# Editing a minibinder against a bacterial MOSC domain protein

The starting design was a 77-residue minibinder that rested two helices and a long loop against a bacterial MOSC domain containing protein. All structures were predicted, and every binding outcome was computed from them rather than measured.

Target: MAGTVEQIWIKRMKQGPMDEAAHVTAYANSGLKGNADQRGKRQVTILEKENWVAAMAELNGDLDPSRRRANLLVSGISLKDSRLKTLEIGNTRIQIYGETKPCEQMDAALPGLKDTLNKEWRGGVYGVILNDGEIHLGDPVTFIESQSD

Starting design: QSEEELLALAQEAYDAGEMEEVRIAAKTIFYNRLYEKGLVPYDDGDRYPPLTPEQEREFEEFLRELRRRLEEERRRR

Modelled complex:
């Protein structure tokens, strides 16, 4: 059963505005076209919609998920405990390197948000893009078998 | 983003009176230069490593000079 890409955001600068997009080009071992510097393993960040909804419910908040500042919002797939698993989104493969730890900015947005997101990978995941591709709203999101090479 | 593209973003923000966005662009340029010189550790998250007090003073001087140049460019157009 596949998940779905619900929203796409591009972050042109760290701490700067989040631009909505209907699609985005992904570059192997680099990142998303137009997104901020991607010299490490955080080439793309992905937030699970259900986790954001749960966090808002726990805090009686109503912040839009763009306030997490992730690149992709996905639904219908659990990202918990996905370190080193490979995610396929449309024709783009992403190897997950870990959970995206929330920082103090989250508490500024909504008191208690940092700690709430820091549970059970609710803050999302980050990873490395394995191939050139394009990601569109509505694309299927699935875990696939890791490649040996 | 190239430094040229970041300067264009700064000018756009300045012309629109968006001074926080000017500061964000300035910080991006400043840290990129420090990373290239190896003066601060690179962090690929949505945050910046802390600066020394001297680096903070250097950033504020850089920001003042950038704003001056953005104003000069705005007046030329």
């Amino acid at each position: 059963m596949a998940g779905t890409v619900e929203q796409i955001w591009i972050k042109r600068m760290k701490q700067g505005p989040m631009d909505e997009a209907a699609h985005v080009t992904a570059y192997a071992n680099s990142g998303l076209k137009g997104n901020a510097d991607q010299r490490g393993k955080r080439q793309v960040t992905i937030l699970e919609k259900e986790n954001w909804v749960a966090a808002m419910a726990e805090l009686n908040g109503d912040l839009d998920p763009s306030r997490r500042r992730a690149n992709l919002l996905v639904s219908g797939i659990s990202l918990k405990d996905s370190r080193l698993k490979t995610l396929e989104i449309g024709n783009t493969r992403i190897q997950i390197y870990g959970e995206t730890k929330p920082c103090e900015q989250m508490d500024a947005a909504l008191p208690g948000l940092k700690d709430t997101l820091n549970k059970e990978w609710r803050g999302g995941v980050y990873g490395v893009i394995l191939n050139d591709g394009e990601i569109h709203l509505g694309d299927p999101v699935t875990f696939i078998e890791s490649q040996s090479d | 983003q190239s430094e040229e593209e970041l300067l264009a973003l700064a000018q756009e923000a300045y012309d629109a009176g968006e001074m926080e966005e000017v500061r964000i662009a300035a910080k991006t340029i400043f840290y990129n230069r420090l990373y290239e010189k190896g003066l601060v550790p690179y962090d690929d998250g949505d945050r910046y490593p802390p600066l020394t007090p001297e680096q903070e003073r250097e950033f504020e001087e850089f920001l003042r000079e950038l704003r001056r140049r953005l104003e000069e460019e705005r007046r030329r157009r």

The site consisted mostly of target loops rich in lysine and arginine. Binder Leu6, in helix 1, and Ile24, in helix 2, lay against target Met13. The binder loop from Tyr42 to Tyr48 ran past target Lys14 and formed salt bridges with target Lys11, Arg42 and Arg69. Each mutant was made from the baseline, the best design at that point, and compared with it.

## Helix 2 and the long loop

The Thr28Leu mutant, set against the baseline, was a weaker predicted binder. In helix 2, Thr28 had only grazed target Met13. With leucine the binder could not be placed reliably, so contacts offered no explanation.

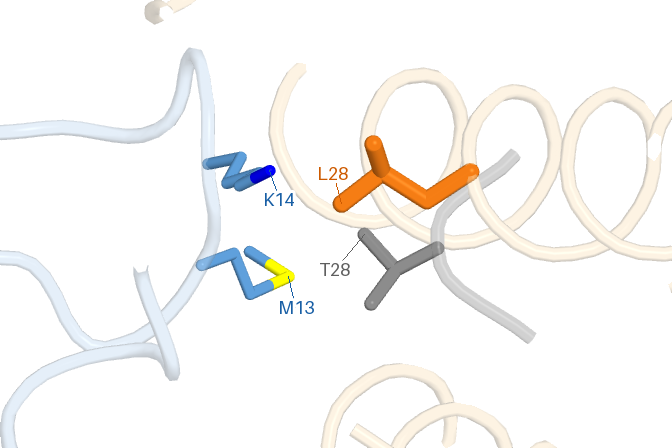
Thr28Leu beside target Met13 and Lys14, with the old side chain gray, the new one orange and target residues blue. These views use one predicted model apiece and draw its polar contacts as dashes; the discussion ignores those that don't recur across predictions.

In this binder, Asp46Trp reduced predicted binding. Asp46, in the loop, had formed salt bridges with target Lys11 and Arg69 and a hydrogen bond to the backbone of target Gln15. The mutant's placement was uncertain, but a bulky, neutral ring presumably could not replace that charge pairing.

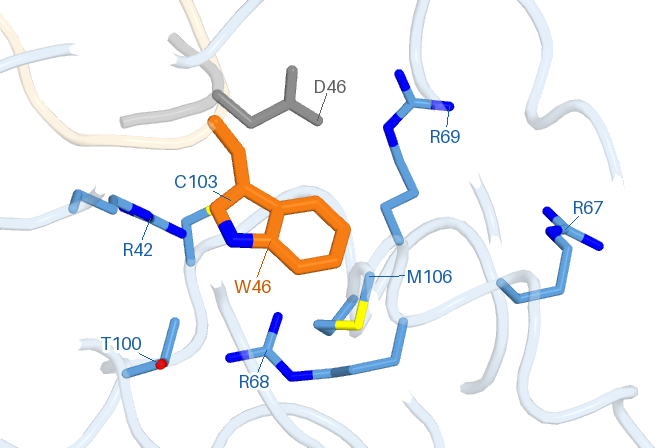
Asp46Trp among target residues including Arg42, Arg69 and Cys103.

For the mutant combining Tyr35Glu and Asp44Arg, computed binding deteriorated sharply. Tyr35, in helix 2, had brushed target Lys14 and Arg39, while Asp44 had paired with target Arg42. No dependable arrangement emerged. Repulsion between the new arginine and target Arg42 was plausible, but neither edit could be singled out.

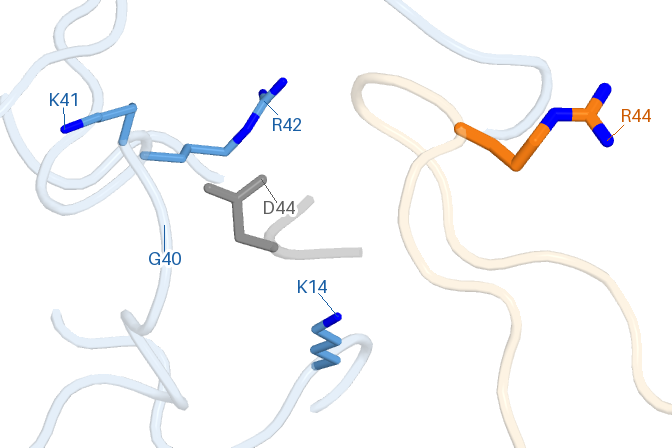
Asp44Arg near target Lys14, Lys41 and Arg42, with the mutant laid onto the earlier design's pose.

With Tyr42His, the binder was expected to bind about as tightly, and the baseline stood. Histidine still leaned on target Arg39 but lost tyrosine's hydrogen bonds to the backbone of target Asp37 and Arg39. Ring packing seemed to matter more than those bonds at this loop position.

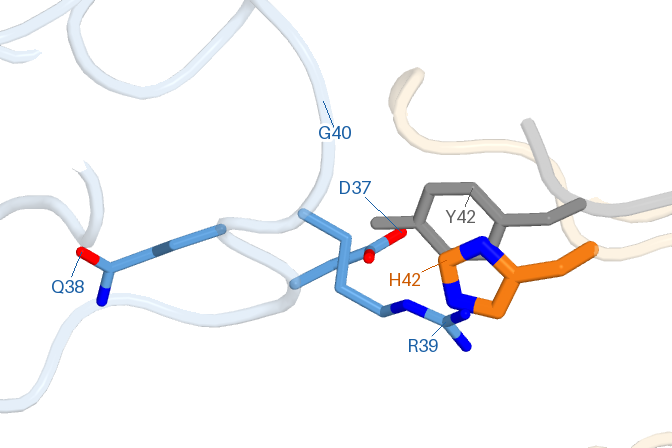
Tyr42His beside target Asp37, Gln38 and Arg39.

The complex with the Thr28Asn mutant was modelled as far tighter than the baseline. Where threonine had scarcely reached target Met13, asparagine settled against target Lys14 and hydrogen-bonded to its backbone. The amide apparently had the reach and geometry to fasten helix 2 to this target loop. The edit was carried forward.

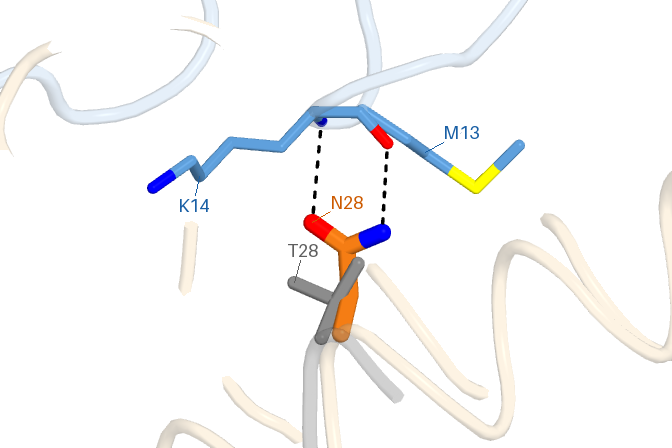
Thr28Asn beside target Met13 and Lys14.

## Around target Arg12, Pro17 and Arg42

The mutant carrying Lys9 and Arg21, through Leu9Lys and Glu21Arg, was a far weaker predicted binder than the new baseline. In helix 1, Lys9 kept leucine's contacts with target Arg12 and Met13 and added a hydrogen bond to the Arg12 backbone. In helix 2, Arg21 stayed against target Pro17 but brought positive charge close to target Arg12, and binder Gln1 lost its bond to target Gly34. Charge repulsion may have outweighed the new bond, though the edits were not separated.

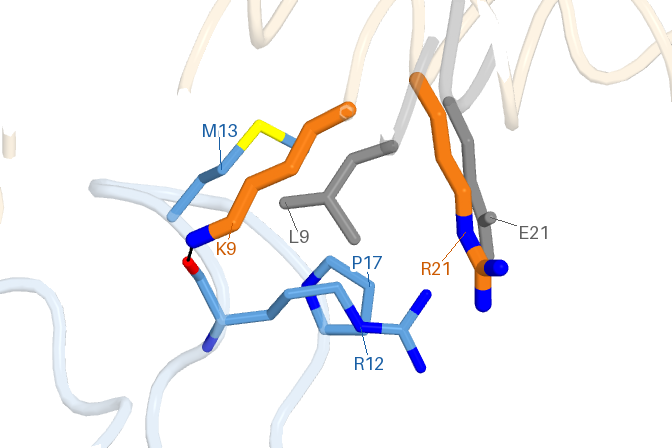
Leu9Lys and Glu21Arg near target Arg12, Met13 and Pro17.

Together, Glu21Leu and Asp44Pro boosted predicted binding, and both entered the baseline. Leu21 offered target Pro17 a nonpolar partner in place of a charged one. Pro44 gave up the salt bridge to target Arg42 and made only glancing contact. Nearby, binder Tyr42 and Gly45 gained hydrogen bonds to target Asp37, Tyr42 lost its bond to target Arg39, and binder Asp46 nestled against target Arg69. Better packing, a stiffer loop or both could have been responsible.

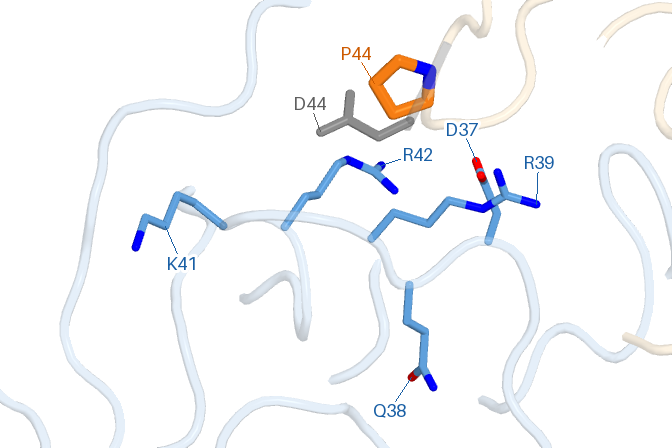
Asp44Pro near target Asp37, Arg39 and Arg42.

For the Gly45Glu mutant, modelled binding deteriorated. Glutamate gained a salt bridge to target Arg42 and kept the backbone bond to target Lys14, but lost the one to target Asp37. Binder Ile24 and Asp46 also lost contacts with target Gln15, and Asp46 its packing against target Arg69. A side chain here seemed to unsettle the loop.

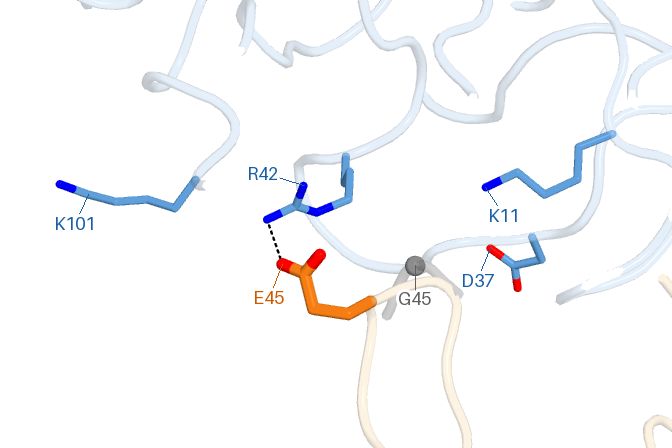
Gly45Glu near target Lys11, Asp37 and Arg42.

## Around target Lys14 and Arg39

With Tyr35Leu, the binder was expected to bind about as tightly, and tyrosine stayed. Tyr35 had no consistent target contact in this baseline, and leucine only skimmed target Arg39, so there was apparently little to gain or lose.

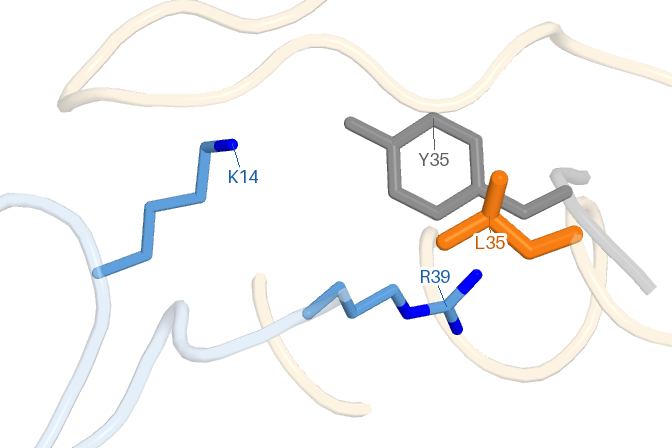
Tyr35Leu near target Lys14 and Arg39.

The complex with the Asp43Glu mutant was predicted to be tighter, and it became the baseline. Both residues hydrogen-bonded to target Lys14 through their backbone, so the contacts did not explain why the longer side chain helped at this loop position.

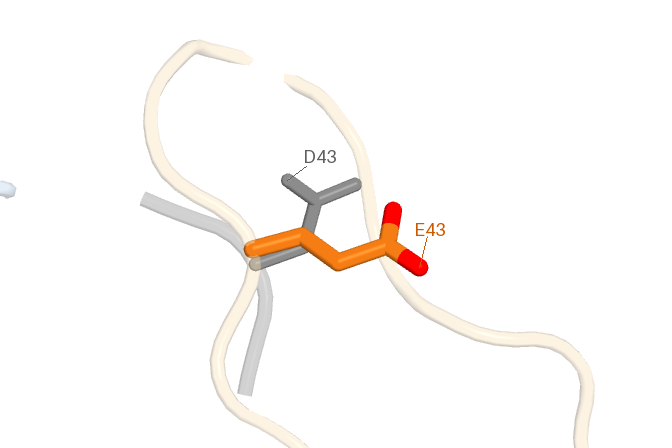
Asp43Glu, with no target residue close enough to be drawn.

The Tyr42Asp mutant, set against that baseline, was a far weaker predicted binder. Aspartate formed a salt bridge with target Arg39 but lost tyrosine's hydrogen bond to target Asp37. The loop gained bonds to target Gln38, while binder Glu43 and Gly45 lost theirs to target Lys14 and Asp37, respectively. Since histidine had been tolerated, losing the ring or adding negative charge near target Asp37 was the likelier cause.

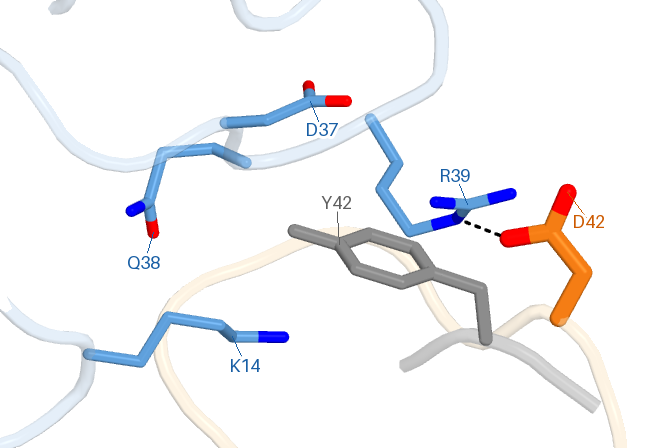
Tyr42Asp among target Lys14, Asp37, Gln38 and Arg39.

In this binder, Tyr35Trp with Asp46Met greatly reduced computed binding. Trp35 rested on target Arg39, as tyrosine by now did. Met46 made only a backbone bond to target Lys14, giving up aspartate's salt bridges to target Lys11 and Arg69 and its hydrogen bonds to target Gln15 and Gln105. That loss echoed Asp46Trp, although a cost from Trp35 could not be excluded.

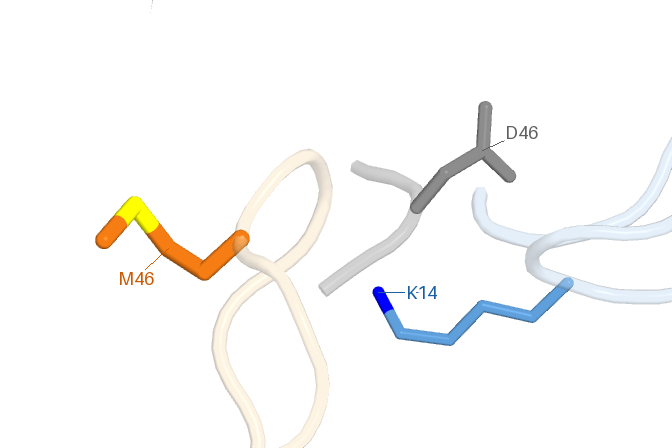
Asp46Met near target Lys14, with the old binder laid onto the new pose.

For the Asn28Glu mutant, predicted binding fell steeply. Glutamate retained contact with target Met13 and a hydrogen bond to the target Lys14 backbone, but no longer packed against that lysine. Loop bonds to target Asp37 rearranged, and binder Asp46 lost a bond to target Gln15. The extra length, the charge or both seemed to fit poorly.

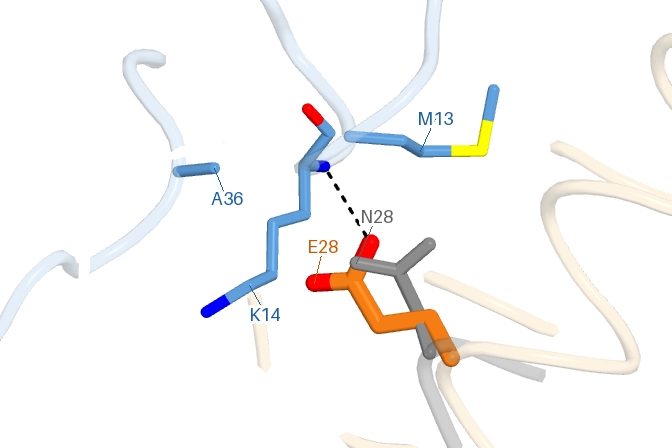
Asn28Glu beside target Met13, Lys14 and Ala36.

With Gly45Tyr, the binder was expected to bind far less tightly. The ring lay against target Arg42, but binder positions 42 and 45 lost their bonds to target Asp37, and binder Asp46 lost contacts with target Gln15 and Arg69. As with glutamate, a side chain reaching Arg42 apparently came at the expense of the loop's fit.

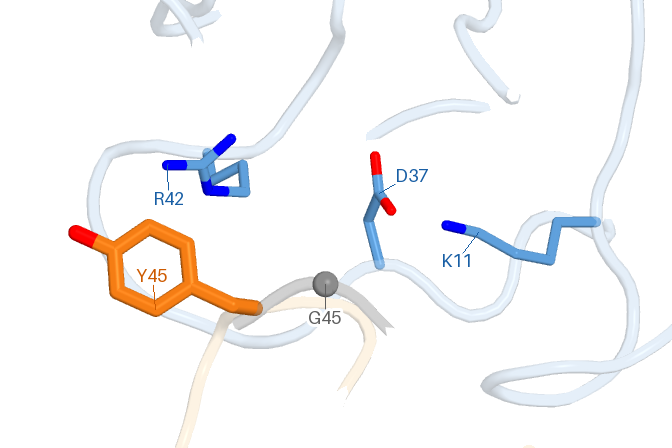
Gly45Tyr near target Lys11, Asp37 and Arg42.

The complex with the Asn28Asp mutant was modelled as far weaker than the baseline. Asparagine had touched target Met13 and bonded to the target Lys14 backbone, whereas the mutant had no trustworthy placement. Aspartate is nearly the same size but is charged and lacks the amide's hydrogen-bond donor, which suggested that the neutral amide mattered.

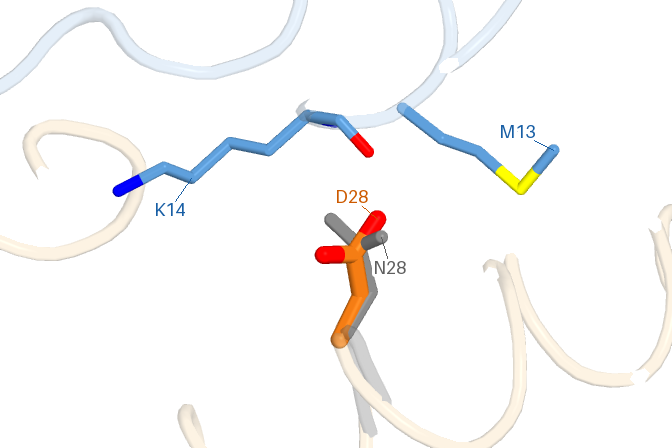
Asn28Asp beside target Met13 and Lys14, with the mutant laid onto the earlier design's pose.

## Helix 1

The Glu12Trp mutant was predicted to be roughly equivalent to the baseline and was not kept. Glutamate's salt bridge to target Arg12 disappeared, and tryptophan found no lasting contact. That ion pair apparently contributed little, as is common where water competes for the charges.

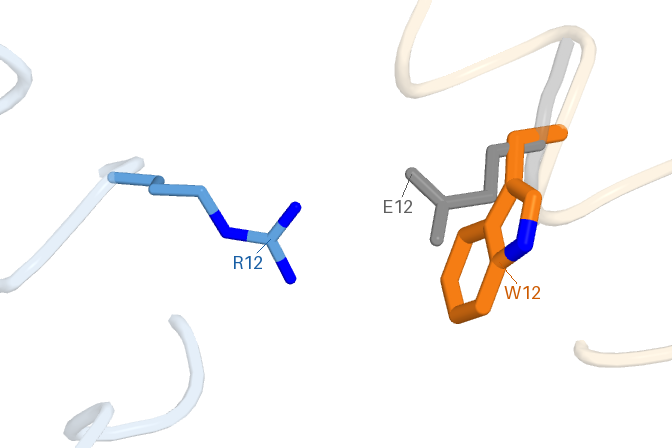
Glu12Trp near target Arg12.

In this binder, Leu6Ile left computed binding about the same, and leucine stayed. Isoleucine touched target Met13 more lightly, and binder Gln1 lost its packing against target Arg12. Binder Leu9, Ile24 and Asn28 also met that methionine and may have cushioned the change.

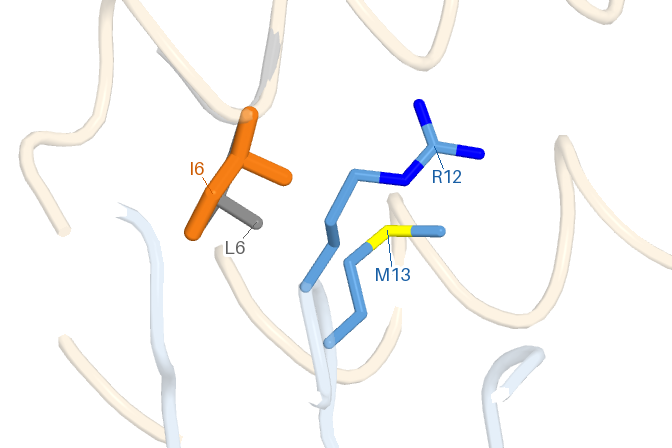
Leu6Ile near target Arg12 and Met13.

## The whole interface

The best design carried Glu21Leu, Thr28Asn, Asp43Glu and Asp44Pro. It was predicted to bind far better than the starting design, with a confidently modelled interface.

Final design: QSEEELLALAQEAYDAGEMELVRIAAKNIFYNRLYEKGLVPYEPGDRYPPLTPEQEREFEEFLRELRRRLEEERRRR

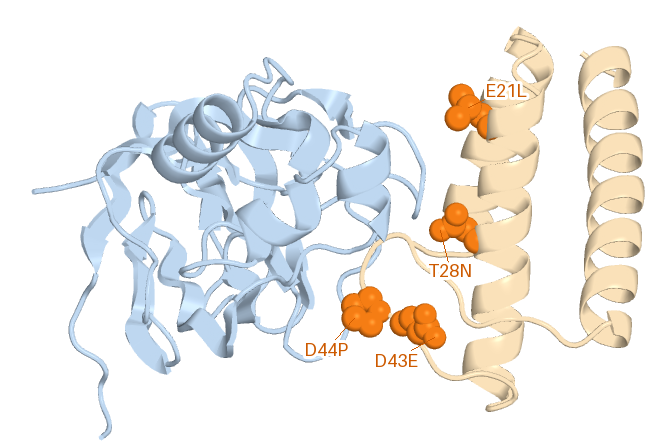
The final complex, with the target pale blue, the binder pale orange and side chains that differ from the start as orange spheres.

The predictions favored a binder that held the target's Met13 to Gln15 stretch with both helix 2 and the long loop. Binder position 28 did best with asparagine, a compact, neutral amide bonded to the target Lys14 backbone. In the loop, they favored a ring at 42 against target Arg39, glycine at 45, and aspartate at 46 paired with target Lys11 and Arg69. Glutamate was preferred at 43, and Leu21 and Pro44 were supported as a pair. Positions 6, 12 and 35 tolerated the single edits tried.

The predictions argued against leucine or acids at 28, aspartate at 42, large side chains at 45 and hydrophobic replacements at 46. Both mutants that introduced basic residues fared much worse, though each carried two edits. Even on this positively charged site, a new salt bridge was not favored when it came with a loss of the loop's existing hydrogen bonds.